The target is a bacterial ASCH domain-containing protein with the sequence: MKGLLIKSPWIDLILNARKTWEIRGSNTKKRGKIALIKSGSGMVFGEVNIKDSKELSLEEYQVSREFHGIDSEYSSELPYKKTYAWVLEEPKLYEEPIPYKHPMGAVIWVDLEKQKNT

The starting design is a 71-residue minibinder with the sequence: QAAEAAEAEDADSEESKQRFINIVKRLYRENPGKYGSFKGIYDYMEKRYGPAYAEDREMSIRAIVEMLASQ

The predicted pose of the binder on its target:
Amino acid sequence: MKGLLIKSPWIDLILNARKTWEIRGSNTKKRGKIALIKSGSGMVFGEVNIKDSKELSLEEYQVSREFHGIDSEYSSELPYKKTYAWVLEEPKLYEEPIPYKHPMGAVIWVDLEKQKNT
Amino acid sequence: QAAEAAEAEDADSEESKQRFINIVKRLYRENPGKYGSFKGIYDYMEKRYGPAYAEDREMSIRAIVEMLASQ
């Protein structure tokens, strides 16, 4: 299972089912279950499924606050050159966060299956 | 690697990871007075590449510095 690094407060909104779109500057072909890592914490906080990834126009970004939680209505530009909504579903918040070992050089994704031997 | 072809996974490619690790190692070894610590490396990355770049790599910098300090 791969872990995705997400900053506060966005990770908390996802895990409490308040946010279903994670806004990123890149497409992803990953689908199904992923772990969520709170950036800077050294901890895995829960799981979610990636259902889809779709590129947003400025207009689509402006009218989708109910999904991504960003105050985008009056934005004059996209937050990235190419802006994607990673569509998430079935969030699961763990009772206790789980420590993981951060691999050297990992930025966006952590391969948590390789953690078993470290 | 091409920007549009290497979006979310380019920063995490094995080539990008190794390049980043090598930069940190070089800084740490060549100027330990300035760069022999997490803070020294983090501040370098922030100044040279911007605050977002450094913040995104905070845990990676910690992991590399921890490894270097343990040798």

The site is built mostly from target loops, notably the stretch from His102 to Ile108, which leads into a strand at Trp109. The binder's fourth helix lies against this stretch and also reaches target Lys7 and Gly40. Its first helix touches target Met104 and Gly105, and its N-terminal loop runs past target Val107 to Trp109. Nothing here is measured experimentally: the structures are computed, and each effect is judged from a prediction model's assessment of the interface.

Each candidate is made from the best binder so far, called the working design, and compared with it. The first, p.Met67Phe, is predicted to improve binding greatly. Both side chains rest on target Met104 from the fourth helix, but an aromatic ring probably offers the flexible methionine a broader, firmer surface. Binder Ile21 also gains contact with target Gly105. The edit is carried forward.

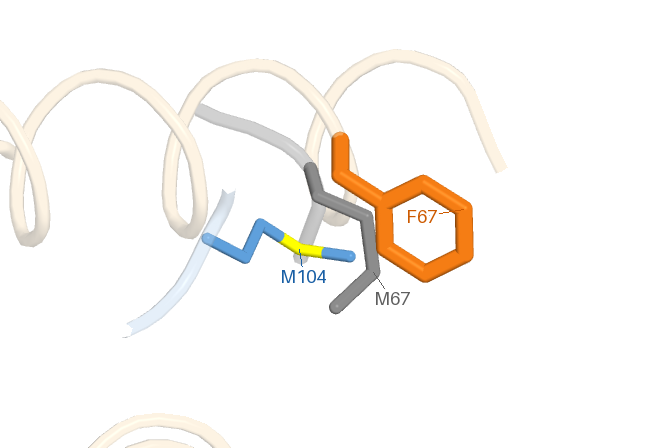
The edit p.Met67Phe beside target Met104, with the old side chain in gray, the new one in orange and the target in blue. Each close-up shows one of several predicted models, with close polar atoms joined by dashes; the text goes by what most predictions agree on, which may be fewer bonds.

With p.Asp56Leu, the modelled interaction gets much weaker. Asp56, in the fourth helix, forms a salt bridge with target Lys7, whereas the leucine variant cannot be placed reliably on the target. A hydrocarbon side chain presumably deprives the lysine's amino group of a polar partner. The edit is dropped.

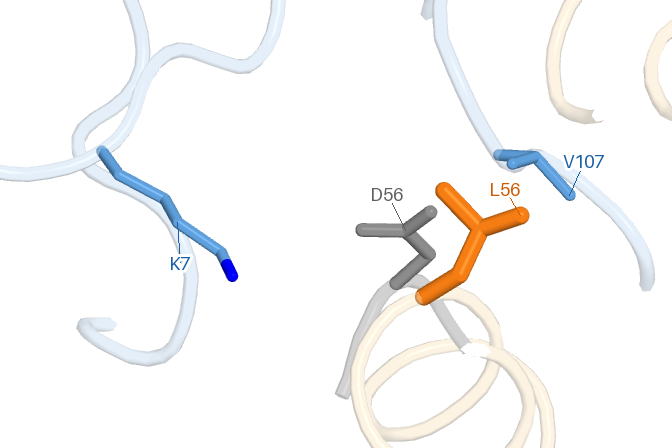
The edit p.Asp56Leu with target Lys7 and Val107.

The combination p.Ala3Met/p.Asp56Tyr/p.Ala63Trp is predicted to be very harmful and is discarded. Binder Ala3 is a loop residue without a steady partner, Asp56 pairs with target Lys7, and Ala63 sits against target Met104. No dependable complex emerges. Large rings at the two helical positions may crowd the interface, although the individual effects cannot be separated.

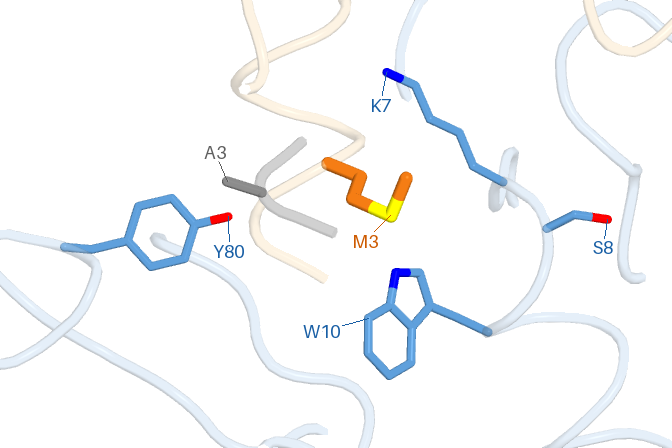
The edit p.Ala3Met with target Lys7, Ser8, Trp10 and Tyr80.

Also in the fourth helix, p.Arg57Ile is predicted to diminish binding sharply. Isoleucine touches target Val107 as arginine does, but the binder shifts. Its Asp12 loses a hydrogen bond to the backbone of target Val107 while coming to rest on Trp109, and its Ser60 gains a bond to the backbone of target Ala106. The branched side chain may seat the binder less well, so Arg57 stays.

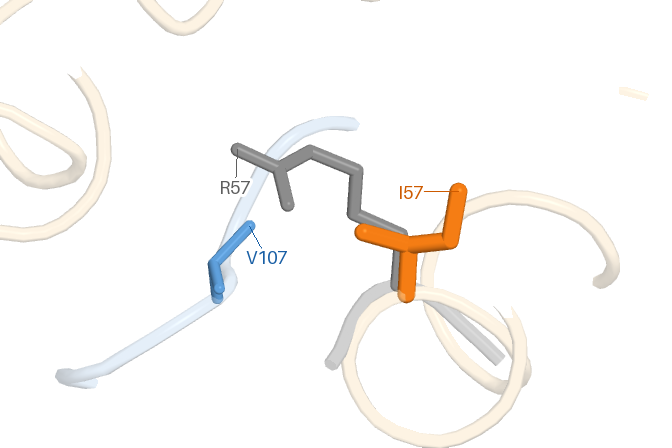
The edit p.Arg57Ile beside target Val107.

The candidate p.Ile21Tyr/p.Met59Asn/p.Ile64Val is predicted to impair binding and is set aside. Binder positions 21 and 64 still meet target Met104, though the former leaves Gly105. Where Met59 lies against target Gly40, Gly42 and His102, Asn59 keeps the His102 contact and hydrogen-bonds to the Gly40 backbone. Binder Lys17 and Phe20 gain contacts with target Ala106 and Gly105, respectively, and binder Ser60 bonds to target His102. Lost nonpolar packing may outweigh these gains, but no single edit can be blamed.

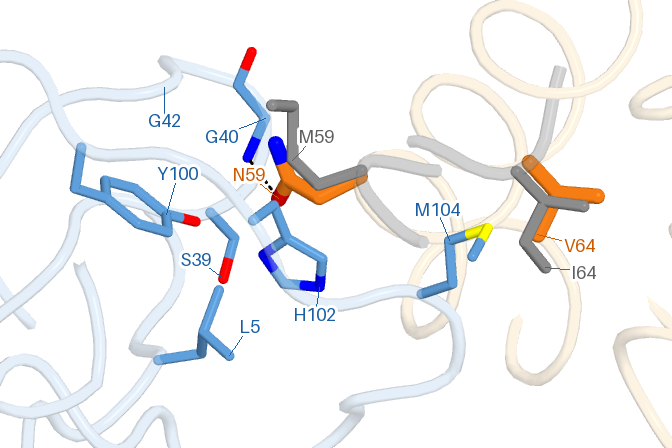
The edits p.Met59Asn/p.Ile64Val with target residues including Gly40, Gly42, His102 and Met104.

In the N-terminal loop, p.Asp12Phe is predicted to be severely harmful. Asp12 hydrogen-bonds to the backbone of target Val107, Ile108 and Trp109 and also leans on Ile108. A phenyl ring cannot form such bonds, which probably explains why the variant finds no definite position. The working design is unchanged.

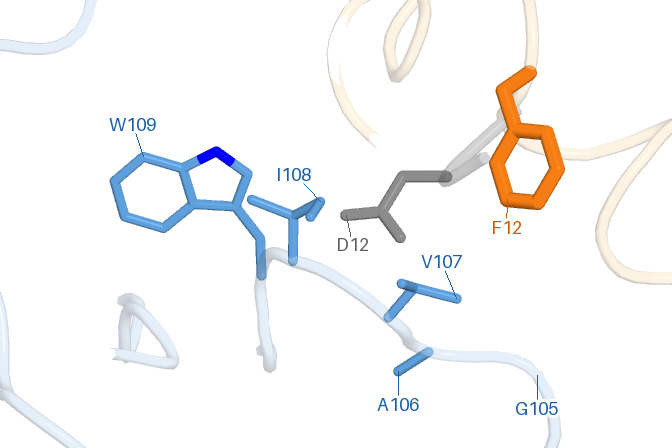
The edit p.Asp12Phe, overlaid on the earlier pose, with target Gly105 to Trp109.

For p.Asp56Asn/p.Ser60Asp/p.Ile64Leu, the modelled interaction gets far weaker, and the set is rejected. In the working design these fourth-helix positions pair with target Lys7, hydrogen-bond to the Gly105 backbone and touch Met104, respectively. The variant's placement is too uncertain to show which change matters.

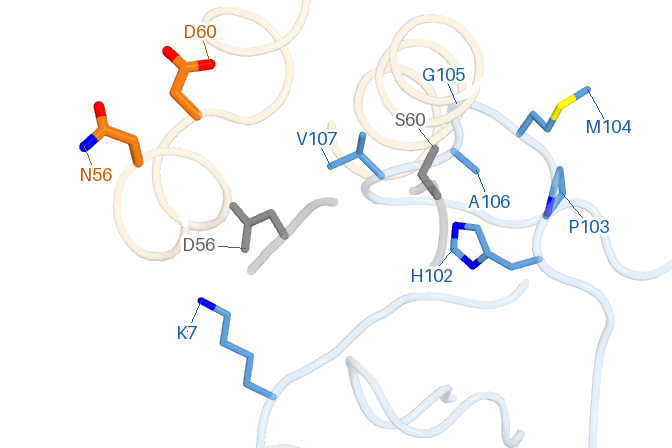
The edits p.Asp56Asn/p.Ser60Asp, overlaid on the earlier pose, with target Lys7 and His102 to Val107.

On its own, p.Asp56Asn is predicted to boost binding and joins the working design. A hydrogen bond to target Lys7 replaces the salt bridge, suggesting that this position needs compact polarity more than charge. Binder Ser60 gains a bond to the backbone of target Ala106, while binder Ile21 and Glu55 lose their packing against target Gly105 and Lys7, respectively. The preceding loss therefore seems to involve the edit at position 60, the one at 64, or both.

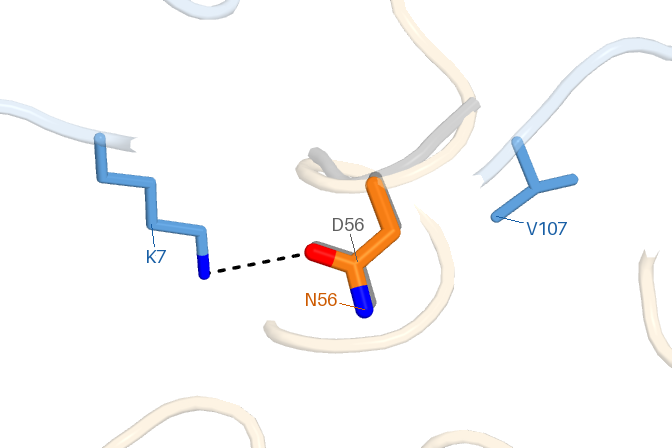
The edit p.Asp56Asn with target Lys7 and Val107.

The loop edit p.Ala11Thr is predicted to impair binding greatly, and the candidate is dropped. Ala11 rests on target Val107, while the threonine variant yields no trustworthy arrangement. The contacts do not explain so large an effect.

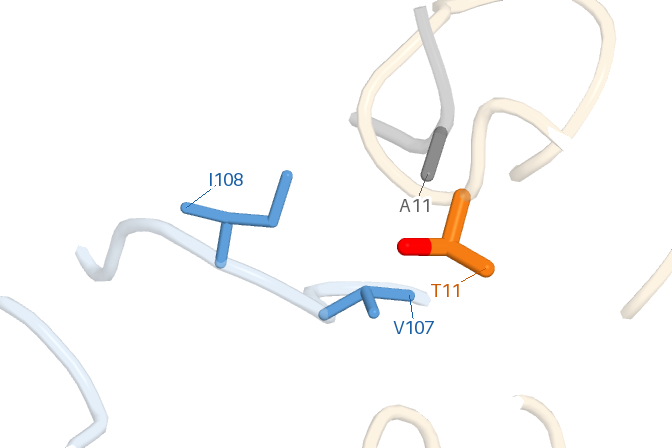
The edit p.Ala11Thr, overlaid on the earlier pose, with target Val107 and Ile108.

Together, p.Gln1Tyr/p.Ile21Phe/p.Glu55Asp are predicted to be very harmful and are not kept. Binder Gln1 nestles against target Trp10, Ile23 and Ile70, hydrogen-bonding to Lys19 and the backbone of Ile23 and His68. Binder Ile21 touches target Met104, and binder Glu55 forms a salt bridge with target Lys7. The new complex is poorly defined; lost glutamine bonds, added bulk or the shorter reach of aspartate could each contribute.

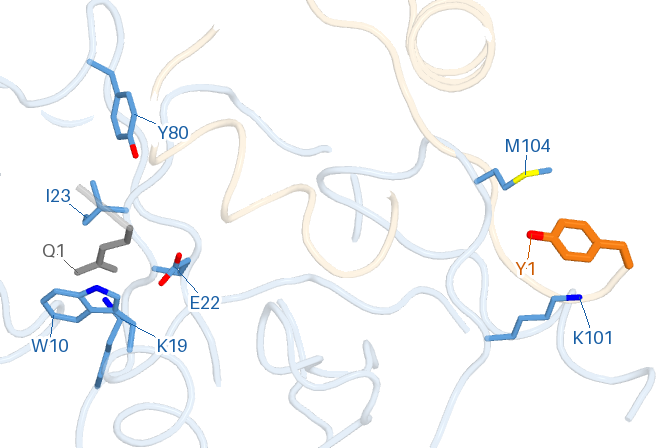
The edit p.Gln1Tyr, overlaid on the earlier pose, with target residues including Trp10, Lys19, Ile23 and Tyr80.

With p.Ala11Ser/p.Tyr35Phe/p.Ala52Gly, the modelled interaction gets much weaker, so the working design stands. Alanine's packing against target Val107 gives way to serine's glancing contact with Val107 and Ile108. Binder positions 35 and 52, in the second and fourth helices, have no stable target contact before or after. Binder Glu9 and Met59 lose touch with target Ser26 and Gly42, respectively. Looser loop packing or a helix destabilized by glycine might be responsible.

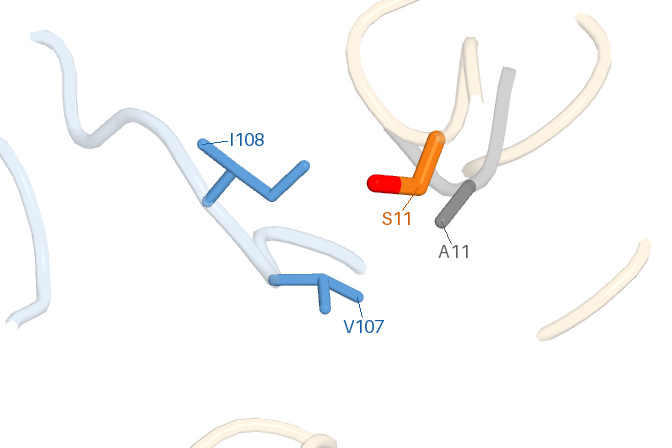
The edit p.Ala11Ser with target Val107 and Ile108.

The edit p.Asp12Asn is predicted to diminish binding severely and is discarded. Asparagine is about the size of aspartate, yet the variant has no reliable placement. The backbone of target Val107 to Trp109 probably favors a charged carboxylate, in which both oxygens accept hydrogen bonds.

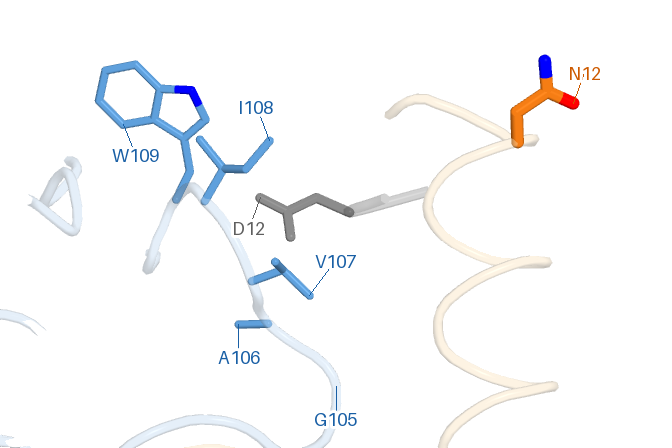
The edit p.Asp12Asn, overlaid on the earlier pose, with target Gly105 to Trp109.

Near the end of the fourth helix, p.Ser70Ala is predicted to be highly harmful. Binder Ser70 has no lasting contact with the target, so the contacts cannot explain why the variant's position becomes uncertain. Serine is retained.

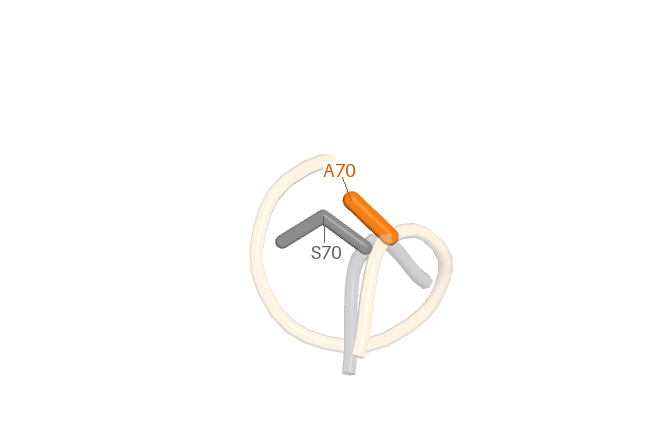
The edit p.Ser70Ala, overlaid on the earlier pose, with no target residue close enough to draw.

The candidate p.Asp12Tyr is predicted to impair binding greatly and is rejected. No convincing complex forms in the model. Tyrosine's hydroxyl sits at the far end of a bulky ring, probably unable to reproduce aspartate's bonds to the backbone of target Val107 to Trp109.

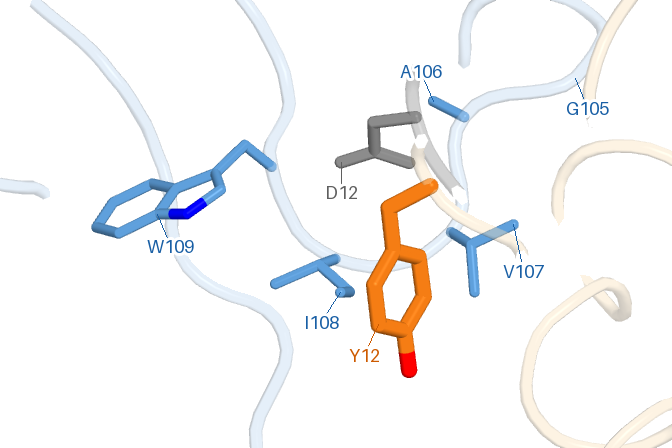
The edit p.Asp12Tyr, overlaid on the earlier pose, with target Gly105 to Trp109.

The combination p.Ala11Thr/p.Arg48Asn/p.Ala52Ser is predicted to be helpful, and all three edits are carried forward. Thr11 extends alanine's contact with target Val107 to Ile108, Ser52 now brushes target Lys7, and position 48, in the third helix, remains without a steady partner. Binder Ala2 and Glu55 gain packing against target Pro79 and Lys7, respectively, while binder Glu9 leaves target Ser26. Since p.Ala11Thr alone is predicted to be very harmful, the benefit appears to depend on one or both accompanying edits.

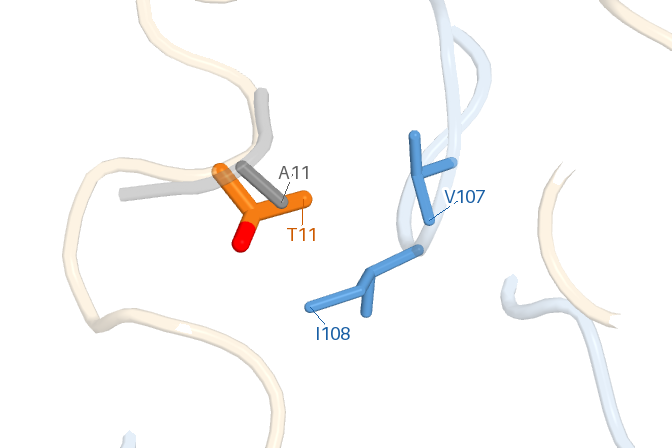
The edit p.Ala11Thr with target Val107 and Ile108.

With p.Met59Leu, the modelled interaction gets far weaker, and methionine stays. Met59 reaches from the fourth helix to target Gly40 and His102, whereas the leucine variant cannot be positioned with confidence. As both residues are nonpolar, methionine's length and flexibility are the likelier requirements.

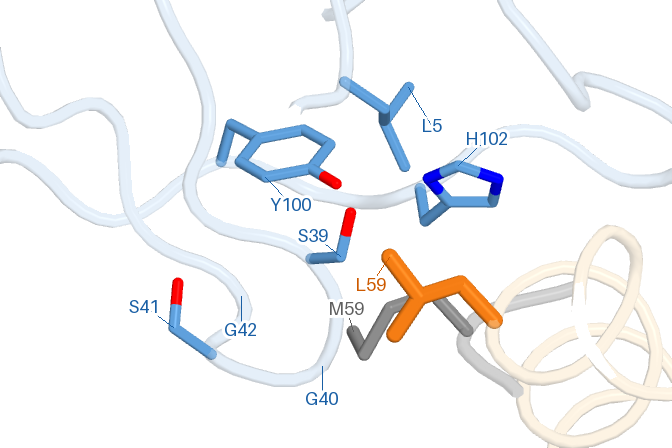
The edit p.Met59Leu with target residues including Gly40, Gly42, Tyr100 and His102.

Taken alone, p.Ile64Leu is predicted to diminish binding sharply and is dropped. Ile64 presses on target Met104, and moving the side chain's branch point leaves the complex ill defined. Valine, which branches as isoleucine does, keeps this contact in an earlier combination, so shape may matter. This edit could also account for the loss seen when it accompanies p.Ser60Asp, whose own effect remains unknown.

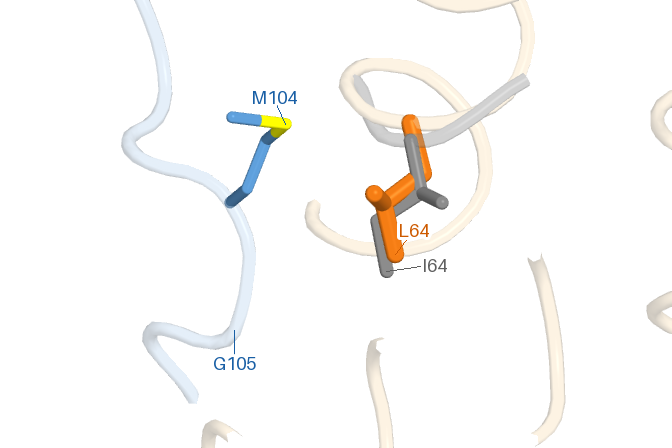
The edit p.Ile64Leu with target Met104 and Gly105.

In the loop, p.Asp12Leu is predicted to be very harmful and is not adopted. Leucine might seem suited to the nonpolar side chains of target Val107 and Ile108, but the variant has no settled position. As with the other replacements here, the likely cause is the loss of aspartate's bonds to the target backbone.

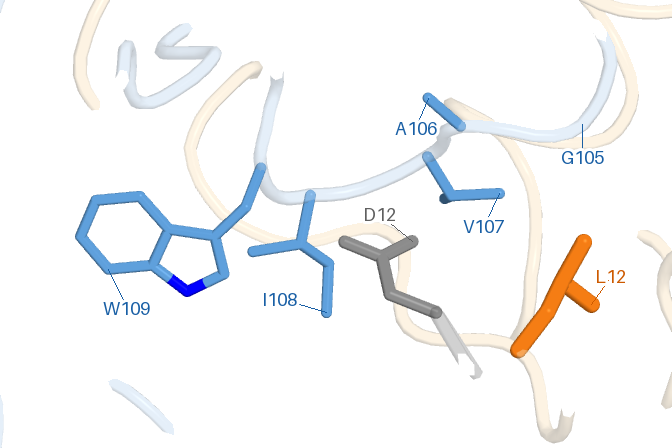
The edit p.Asp12Leu, overlaid on the earlier pose, with target Gly105 to Trp109.

The edit p.Ala63Ile is predicted to impair binding severely and is set aside. Ala63 meets target Met104 with only a methyl group, and the isoleucine variant gives no dependable complex. A larger side chain probably holds the fourth helix away from the target loop.

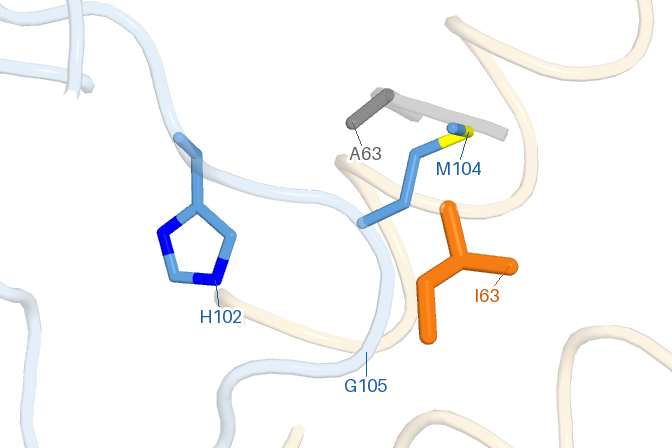
The edit p.Ala63Ile with target His102, Met104 and Gly105.

The best design overall carries p.Ala11Thr/p.Arg48Asn/p.Ala52Ser/p.Asp56Asn/p.Met67Phe. Its interface is modelled with confidence, and it is predicted to bind far better than the starting design.

Its sequence is: QAAEAAEAEDTDSEESKQRFINIVKRLYRENPGKYGSFKGIYDYMEKNYGPSYAENREMSIRAIVEFLASQ

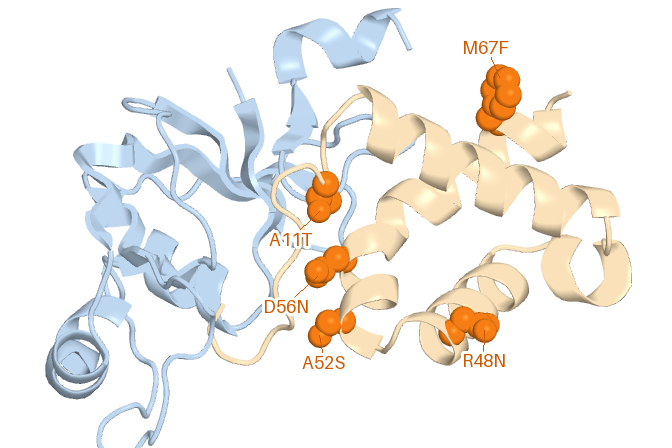
The whole final complex, with the target in pale blue, the binder in pale orange and the side chains that differ from the start as orange spheres.

Against this target, the predictions favor a binder that hydrogen-bonds to the backbone from Gly105 to Trp109 while fitting closely around Met104. Binder Asp12 is the clearest requirement, as amide, aliphatic and aromatic replacements are all predicted to be very harmful. Binder Ser60 adds bonds to target His102, Gly105 and Ala106. Around target Met104, the favored binder surface combines an aromatic Phe67, a small Ala63 and a beta-branched Ile64, with Ile21 alongside.

Elsewhere, the predictions favor a flexible Met59 against target Gly40 and His102, Arg57 over isoleucine at target Val107, and a neutral, polar Asn56 beside the acidic Glu55 at target Lys7. In the binder's loop, Gln1 supplies packing and hydrogen bonds, and Thr11 is favored only in the company of Asn48 and Ser52. The models argue against leucine at binder position 56, bulk at 63, and even the seemingly mild change to leucine at 59 or 64. They also favor keeping binder Ser70, although no target contact accounts for it.